The target is an ACT domain-containing protein from Planctomycetia.

Target sequence: MVQFSIFLANRVGKMMELVKWLDEQHVRIAALAVHEASDHAVVRVVTSNANVTRSVLTEQHLTFIESDILVVALDRDHTLSDMCRFVLSAELNIRFTYPLFGWEGGPAAIALAIDDPTMAGQILRRKEFRLLGEADMPSLPV

Starting nanobody, numbered sequentially along the chain: QVQLQESGGGLVQAGGSLRLSCAASGSSISDAAAGWYRQAPGKQREFVAISHEDRPQYAGSVKGRFTISRDNAKNTVYLQMNSLEPEDTAVYYCNVYKDDEFYWGQGTQVTVSA

In silico complex, binder last:
């Protein structure tokens, strides 16, 4: 999955506009986390359509970066603590995590920012964790 | 990790210009967001400019006067500061956002006299 880190300089209304622009393109914001400094914010988003998201951010002249992130479905048999144990046992460093917004019929899920996402993904798949992609996330209705 | 060293600060008269440089080492910053913050005595550190690829953003107080640029071959970020005002007096810090981490330089003093 793609995480966008969007740099919003000192603009309260810009986050509202971002949400509106993505809604207009029927792109679901699956997860959002904000790191705020004095007059500057980094908004982290995972969406249902990274290609459309990139086009929107580019058209609006926003500064952003893309990074690989895992989206891990959690359930009774595939818990958060097990996920952490398996990746830490492989000496991979978790940088941060944040929850996804739920949707009807969707699993509980977490975004996982980690060293070596390819290896982490292989470990978690071997332990039968479900990794979500964009196809698992419904677009917003018209 | 990323280590940052600023240079180019100094004393300048109002209306003058300075160019700040930030040399990065430890990792390439070509795919990173890089920028500048400043802190005046007794104030909070404030945003000045940031850039990733060819998409710069500026604080309103410096827009039109300051220009951020980079030279990826030298792993270096620049801030061209024109039409300097006494209110621009501060320690200027280089900042890089890479691998979901912020890295900071030690700062360079800019002093603008009336």
């Amino acid at each position: 999955m793609v995480q966008f880190s969007i740099f919003l300089a000192n603009r309260v209304g810009k986050m509202m506009e971002l949400v509106k622009w993505l809604d207009e393109q029927h792109v679901r914001i699956a997860a959002l986390a904000v790191h705020e400094a004095s007059d500057h914010a980094v908004v982290r988003v995972v969406t249902s359509n990274a290609n459309v998201t990139r086009s929107v951010l580019t058209e609006q002249h926003l500064t952003f970066i893309e990074s690989d992130i895992l989206v891990v479905a959690l359930d009774r048999d595939h818990t958060l603590s097990d996920m952490c144990r398996f990746v830490l046992s492989a000496e991979l460093n978790i940088r941060f995590t944040y929850p996804l917004f739920g949707w009807e019929g969707g699993p509980a899920a977490i975004a996982l920012a980690i060293d070596d996402p390819t290896m982490a993904g292989q470990i978690l798949r071997r332990k039968e964790f479900r990794l979500l992609g964009e196809a698992d996330m419904p677009s917003l209705p018209v | 990790q990323v280590q940052l060293q600023e240079s180019g600060g100094g004393l300048v008269q109002a209306g003058g210009s300075l160019r700040l440089s930030c040399a990065a080492s430890g990792s390439s910053i070509s795919d990173a967001a890089a920028g500048w913050y400043r802190q005046a005595p007794g104030k909070q550190r404030e945003f000045v400019a940031i850039s990733h690829e060819d998409r710069p953003q500026y604080a309103g107080s410096v827009k039109g006067r300051f220009t951020i640029s980079r030279d990826n071959a030298k792993n270096t970020v620049y801030l061209q500061m024109n039409s300097l005002e006494p209110e621009d007096t501060a320690v200027y810090y280089c900042n890089v956002y890479k691998d979901d981490e912020f890295y900071w330089g030690q700062g360079t003093q800019v002093t603008v006299s009336a």

Nothing here rests on measurement: every structure and every effect on binding is predicted.

## A33Y and I50F

The first mutant enlarges two binder residues: Ala33 in CDR1, which lies against target Ile65, and Ile50 in CDR2, which rests on target Phe7. As a variant of the starting design, it is predicted to be a weaker binder. It cannot be placed reliably on the target. The added rings may crowd the interface, but neither swap can be blamed alone. The starting design remains the running best.

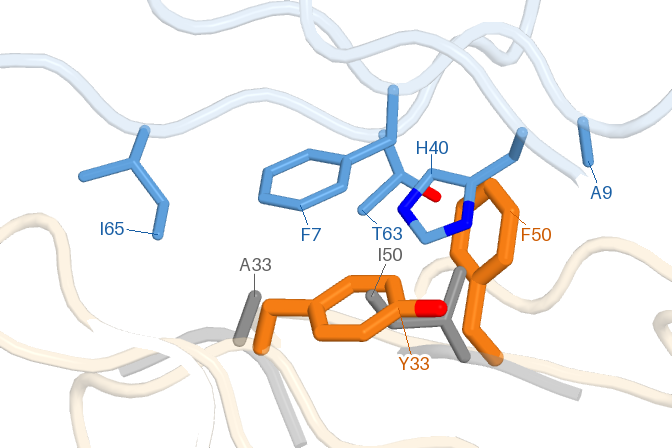
A33Y and I50F, with old side chains in gray, new ones in orange and target residues, including Phe7 and Ile65, in blue. Only one of the repeated predictions is pictured each time, with dashes for its possible hydrogen bonds; the description keeps to bonds found in a majority of the models.

## Y97Q

Binder Tyr97 in CDR3 contacts target Phe7, Val42 and Ile65. Going by the prediction, Y97Q probably impairs binding. The mutant's position on the target is uncertain, but a flexible, polar glutamine is unlikely to cover this hydrophobic patch as a ring does. Tyrosine stays.

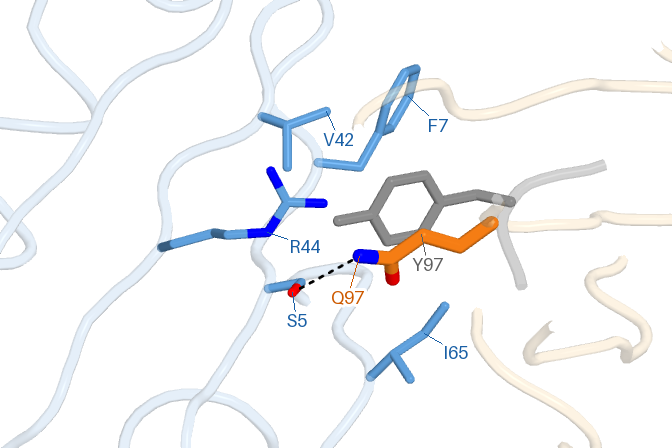
Y97Q beside target Ser5, Phe7, Val42, Arg44 and Ile65.

## D100S

D100S removes the charge from binder Asp100, a CDR3 residue lying against target Phe96. Modelled binding moves neither up nor down relative to the running best. Serine keeps that contact, and a backbone hydrogen bond links it to target Arg44. The carboxylate seems to add little in this design, and the swap is not kept.

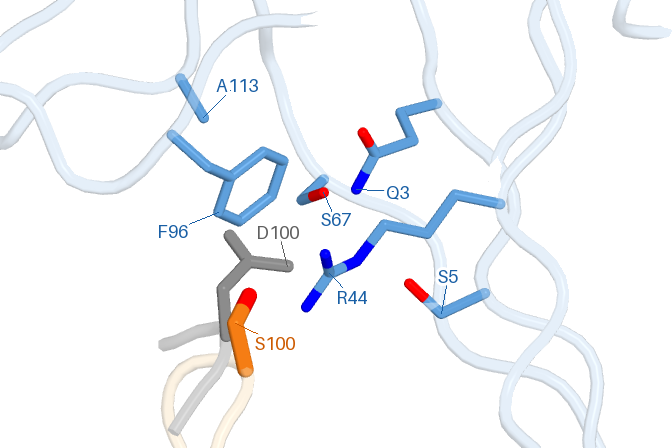
D100S with nearby target residues, including Arg44 and Phe96.

## S51A

Binder Ser51 in CDR2 has no consistent contact with the target, and S51A removes its hydroxyl. This variant of the running best is predicted to be a stronger binder. Alanine only grazes target Thr63, which hardly explains the gain, so the effect may come indirectly through the shape of CDR2. S51A is carried forward.

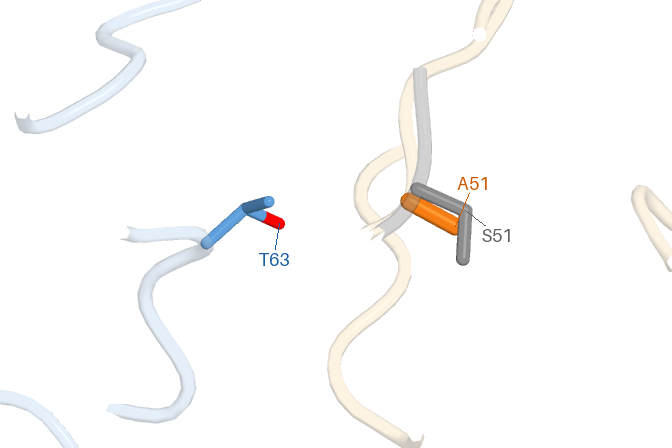
S51A next to target Thr63.

## E101R

E101R reverses the charge of binder Glu101 in CDR3, which makes no lasting contact with the target. The prediction is that it probably makes no difference to binding. Arginine finds no steady partner either, which may be why the reversal is tolerated. Elsewhere, binder His52 gains a hydrogen bond to the backbone of target Phe64, without evident benefit. The running best is unchanged.

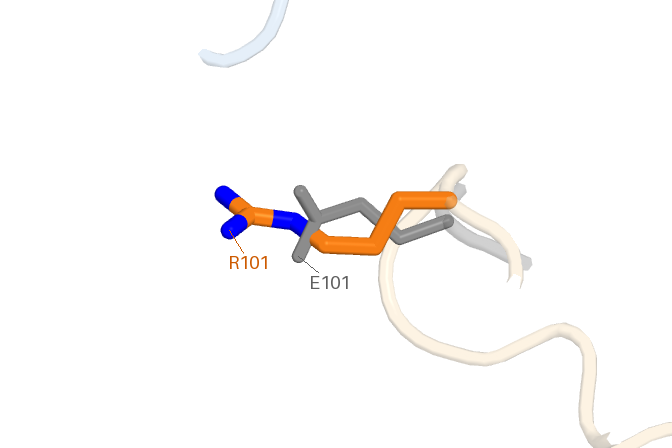
E101R, with no target residue near enough to be drawn.

## D100F

With S51A in place, binder Asp100 hydrogen-bonds to target Gln3, has a backbone hydrogen bond with target Arg44, forms a salt bridge with target Arg95 and touches target Phe96. After D100F, modelled binding stays about level with the running best. The ring lies against target Ser67, Arg95, Phe96 and Ala113, while binder Asp99 and Glu101 pick up polar interactions with that arginine. These gains plausibly offset the loss of the aspartate's bonds. The swap is set aside.

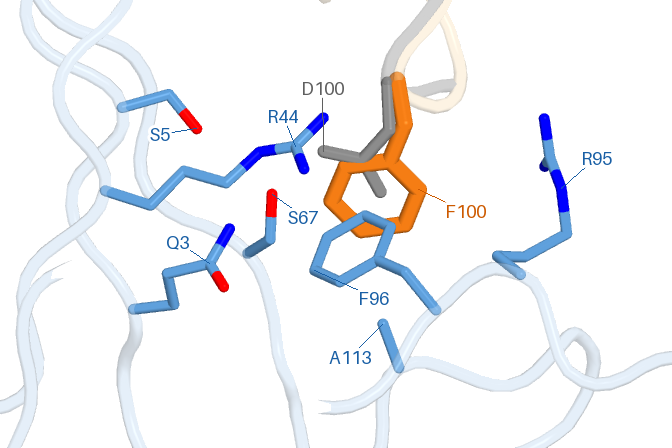
D100F among target residues including Gln3, Arg44, Arg95 and Phe96.

## F102W

Binder Phe102 in CDR3 sits against target Phe7, His35, Ala37 and Val42. The F102W variant is predicted to be about as effective a binder as the running best. Tryptophan retains only target Phe7 and Ala37, and binder Tyr37 now reaches target Asp39. The larger ring seems to rearrange the contacts without improving the fit, so phenylalanine stays.

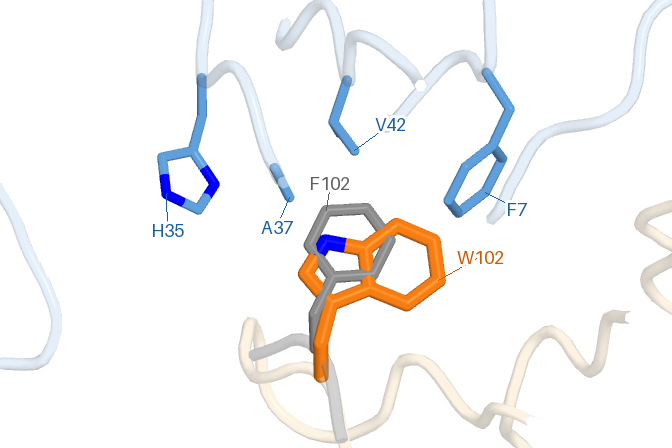
F102W beside target Phe7, His35, Ala37 and Val42.

## Y97L

In the running best, binder Tyr97 touches target Phe7 and Val42 and hydrogen-bonds to target Arg44. As computed, Y97L probably impairs binding severely. No dependable arrangement of the complex emerges. Leucine lacks the flat ring, reach and hydroxyl of tyrosine, which suggests that hydrophobicity alone is not enough here. The swap is dropped.

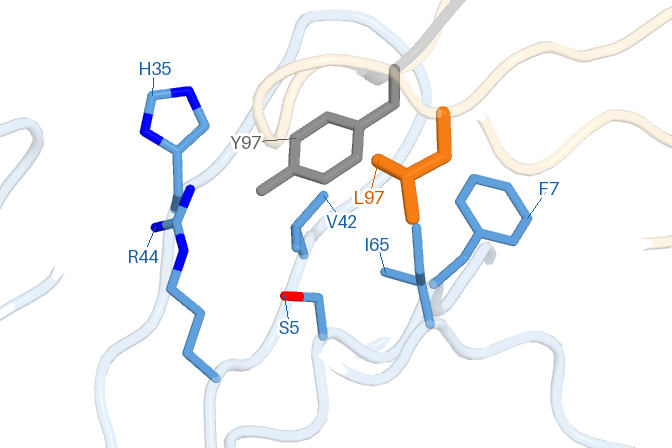
Y97L with surrounding target residues, including Phe7, Val42 and Arg44.

## A33I

A33I puts a branched side chain in place of binder Ala33, whose methyl group meets target Phe7 and Ile65. Modelled binding moves downward from the running best. Isoleucine keeps both contacts and adds target Thr63 and Phe64. Binder Gln57 also gains a hydrogen bond to the backbone of target His61, and binder Tyr97 reaches target Ser5. The wider contact does not explain the loss, though extra bulk may shift how the surfaces sit together. Alanine is retained.

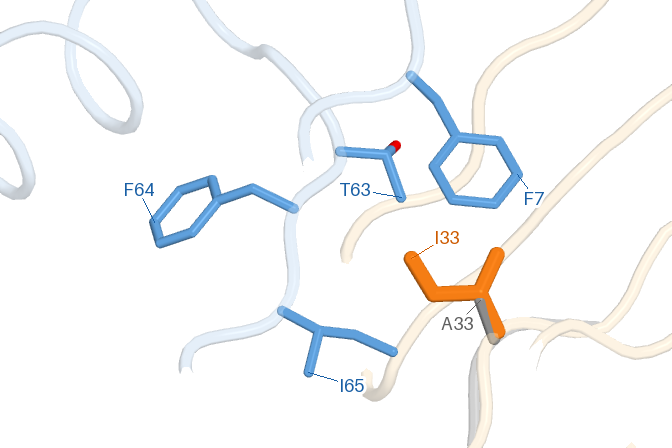
A33I facing target Phe7, Thr63, Phe64 and Ile65.

## Y97H

Y97H puts a smaller, more polar ring where binder Tyr97 meets target Phe7, Val42 and Arg44. The mutant is expected to be a weaker binder than the running best. Histidine keeps the hydrogen bond to target Arg44 and touches target Phe7 and Ile65, but loses target Val42. The hydrogen bond apparently needs the broader hydrophobic face of tyrosine alongside it. The swap is not adopted.

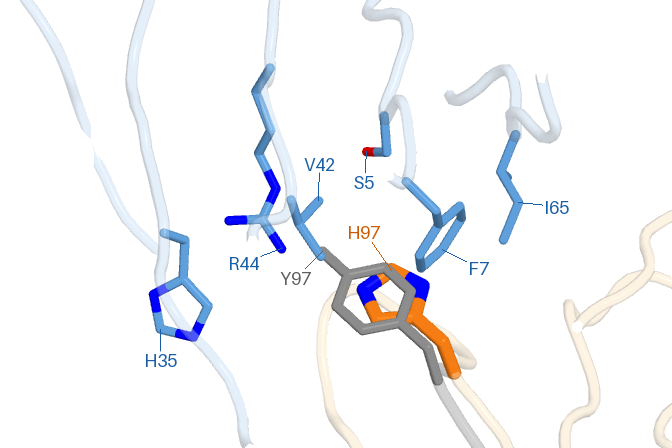
Y97H near target residues including Phe7, Val42, Arg44 and Ile65.

## Y97K

Y97K replaces the same binder tyrosine, with its contacts to target Phe7, Val42 and Arg44, by a flexible, positively charged chain. On this prediction, the swap probably impairs binding by a wide margin. How the mutant sits on the target is unresolved. Lysine gives up the ring and would bring its charge close to both a hydrophobic patch and an arginine, a likely poor match. The running best keeps tyrosine.

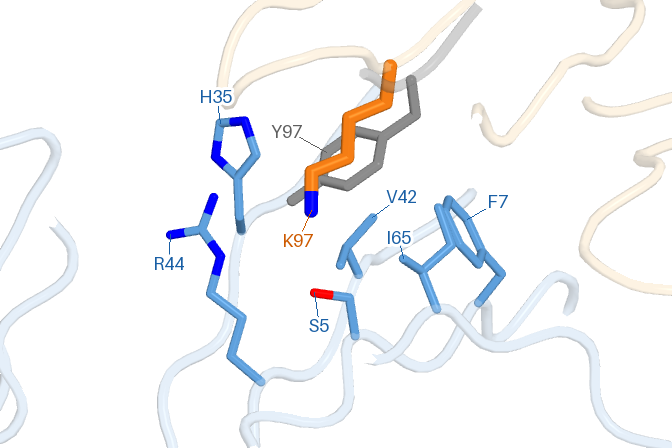
Y97K laid onto the earlier design's pose, with target residues including Phe7, Val42 and Arg44.

## D31N and E101R

This mutant neutralizes binder Asp31 in CDR1, which just brushes target Ile65, and reverses the charge of binder Glu101, which has no steady target partner. Modelled binding moves upward relative to the running best. Asn31 still only brushes the target, and Arg101 remains unengaged. Binder Tyr97 gains contact with target Ser5 and Ile65, while binder Ala33 loses that isoleucine.

Since E101R alone changes little, the gain seems to need D31N, whether by itself or together with the arginine. Altered charge or loop placement could be responsible. Both swaps join S51A in the running best.

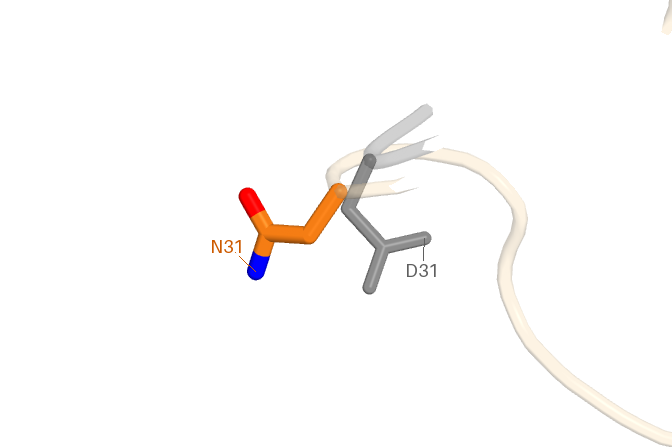
D31N, with no target residue close enough to appear.

## D100F alongside Asn31 and Arg101

Binder Asp100 now forms salt bridges with target Arg44 and Arg95, besides hydrogen-bonding to target Gln3 and touching target Phe96. In this setting, the prediction is that D100F probably impairs binding. The ring contacts target Ser67, Ile69, Arg95, Phe96 and Ala113. However, binder Asp99 loses its salt bridge to target Arg95, and binder Arg101 comes close to that same positive charge. Unlike the earlier glutamate, Arg101 cannot stand in for the missing acid, which may explain why the swap now has a cost. Aspartate stays.

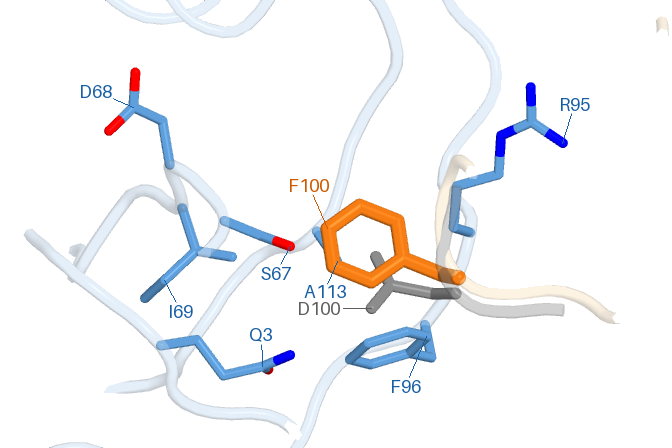
D100F with target residues including Ser67, Ile69, Arg95 and Phe96.

## Q57T

Binder Gln57 in CDR2 hydrogen-bonds to the backbone of target Phe7. As a variant of the running best, Q57T is a stronger predicted binder. Threonine bonds instead to target Thr63, through both backbone and side chain. A short, β-branched residue with a hydroxyl plausibly suits close pairing with this target strand. Binder Glu46 in the framework also ends up near the like charge of target Asp39, apparently at a tolerable cost. Q57T is carried forward.

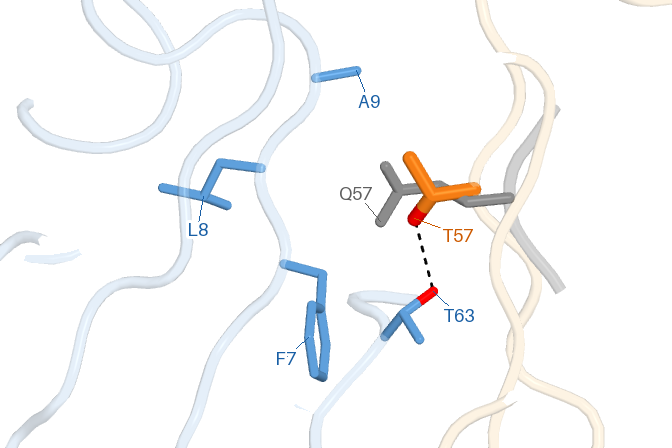
Q57T beside target Phe7, Leu8, Ala9 and Thr63.

## R55H

Binder Arg55 in CDR2 lies along target Leu62 and Phe64, hydrogen-bonds to their backbones and has a backbone hydrogen bond with target Thr63. After R55H, computed binding falls below that of the running best. Histidine keeps the bond to target Thr63 and still touches target Phe64, but loses the rest. It is probably too short to reach the backbone oxygens that arginine engages. The swap is discarded.

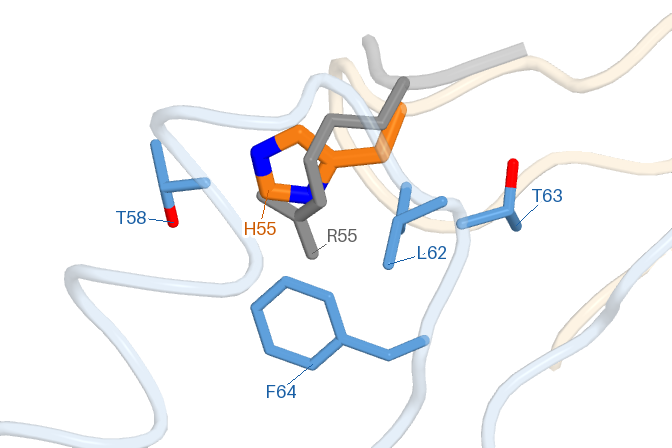
R55H alongside target Thr58, Leu62, Thr63 and Phe64.

## T57E

T57E substitutes a longer, acidic side chain for binder Thr57, the hydrogen-bonding partner of target Thr63. The mutant is predicted to be a far weaker binder than the running best. Glutamate only skims target Phe7 and Thr63, and the hydrogen bonds disappear. Losing this pairing likely outweighs both a new contact between binder Phe102 and target Ala37 and the separation of binder Glu46 from target Asp39. Threonine remains.

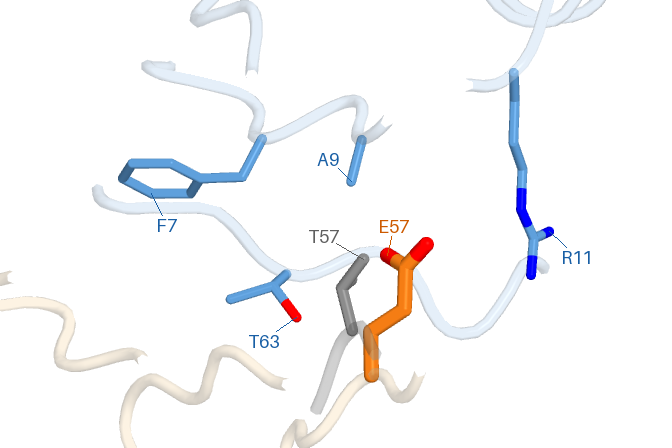
T57E with target Phe7, Ala9, Arg11 and Thr63.

## I50W

Binder Ile50 in CDR2 rests on target Phe7, and I50W gives it a much larger side chain. As modelled, the swap probably impairs binding greatly. Tryptophan still touches only target Phe7. Binder Ala33, Tyr37 and Phe102 gain contacts, but binder Phe47 leaves target His40, and binder Arg55 loses its hydrogen bond to the backbone of target Leu62. The indole may wedge the surfaces out of alignment. Isoleucine is kept.

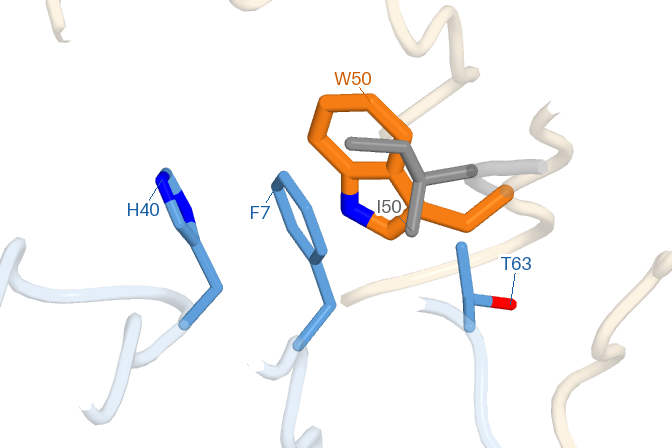
I50W near target Phe7, His40 and Thr63.

## The overall best design

The best design carries D31N, S51A, Q57T and E101R. It is predicted to bind far better than the starting nanobody, with moderate confidence in the modelled interface.

Final sequence: QVQLQESGGGLVQAGGSLRLSCAASGSSISNAAAGWYRQAPGKQREFVAIAHEDRPTYAGSVKGRFTISRDNAKNTVYLQMNSLEPEDTAVYYCNVYKDDRFYWGQGTQVTVSA

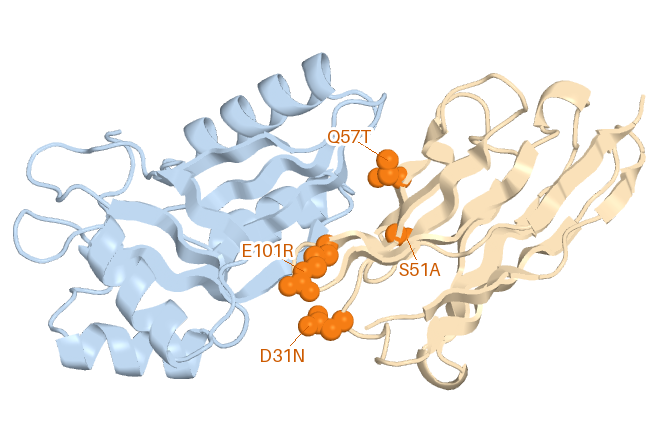
The whole final complex, with the target in pale blue, the binder in pale orange and side chains that differ from the start as orange spheres.

## What this target wants from a binder

The predictions favor a close fit over the hydrophobic strand residues Phe7, Val42 and Ile65 of the target. Binder Tyr97 covers them while hydrogen-bonding to target Ser5 and Arg44, and glutamine, leucine, histidine and lysine all fall short in its place. Around it, the binder does best with a small Ala33 and an aliphatic Ile50, while position 102 accepts phenylalanine or tryptophan.

Along target Leu62 to Phe64, the preference is for hydrogen-bonding side chains of suitable length: a long arginine at binder position 55 and a short threonine at 57. Near target Arg44 and Arg95, binder Asp99 and Asp100 supply complementary charge, and the acid at 100 appears to matter more once Asn31 and Arg101 are present. That pair of binder residues and Ala51 are favored despite little direct contact.

The predictions argue against extra bulk at binder positions 33 and 50, glutamate at 57, and giving up Tyr97 or Arg55. A side chain that touches more of this target does not necessarily improve predicted binding.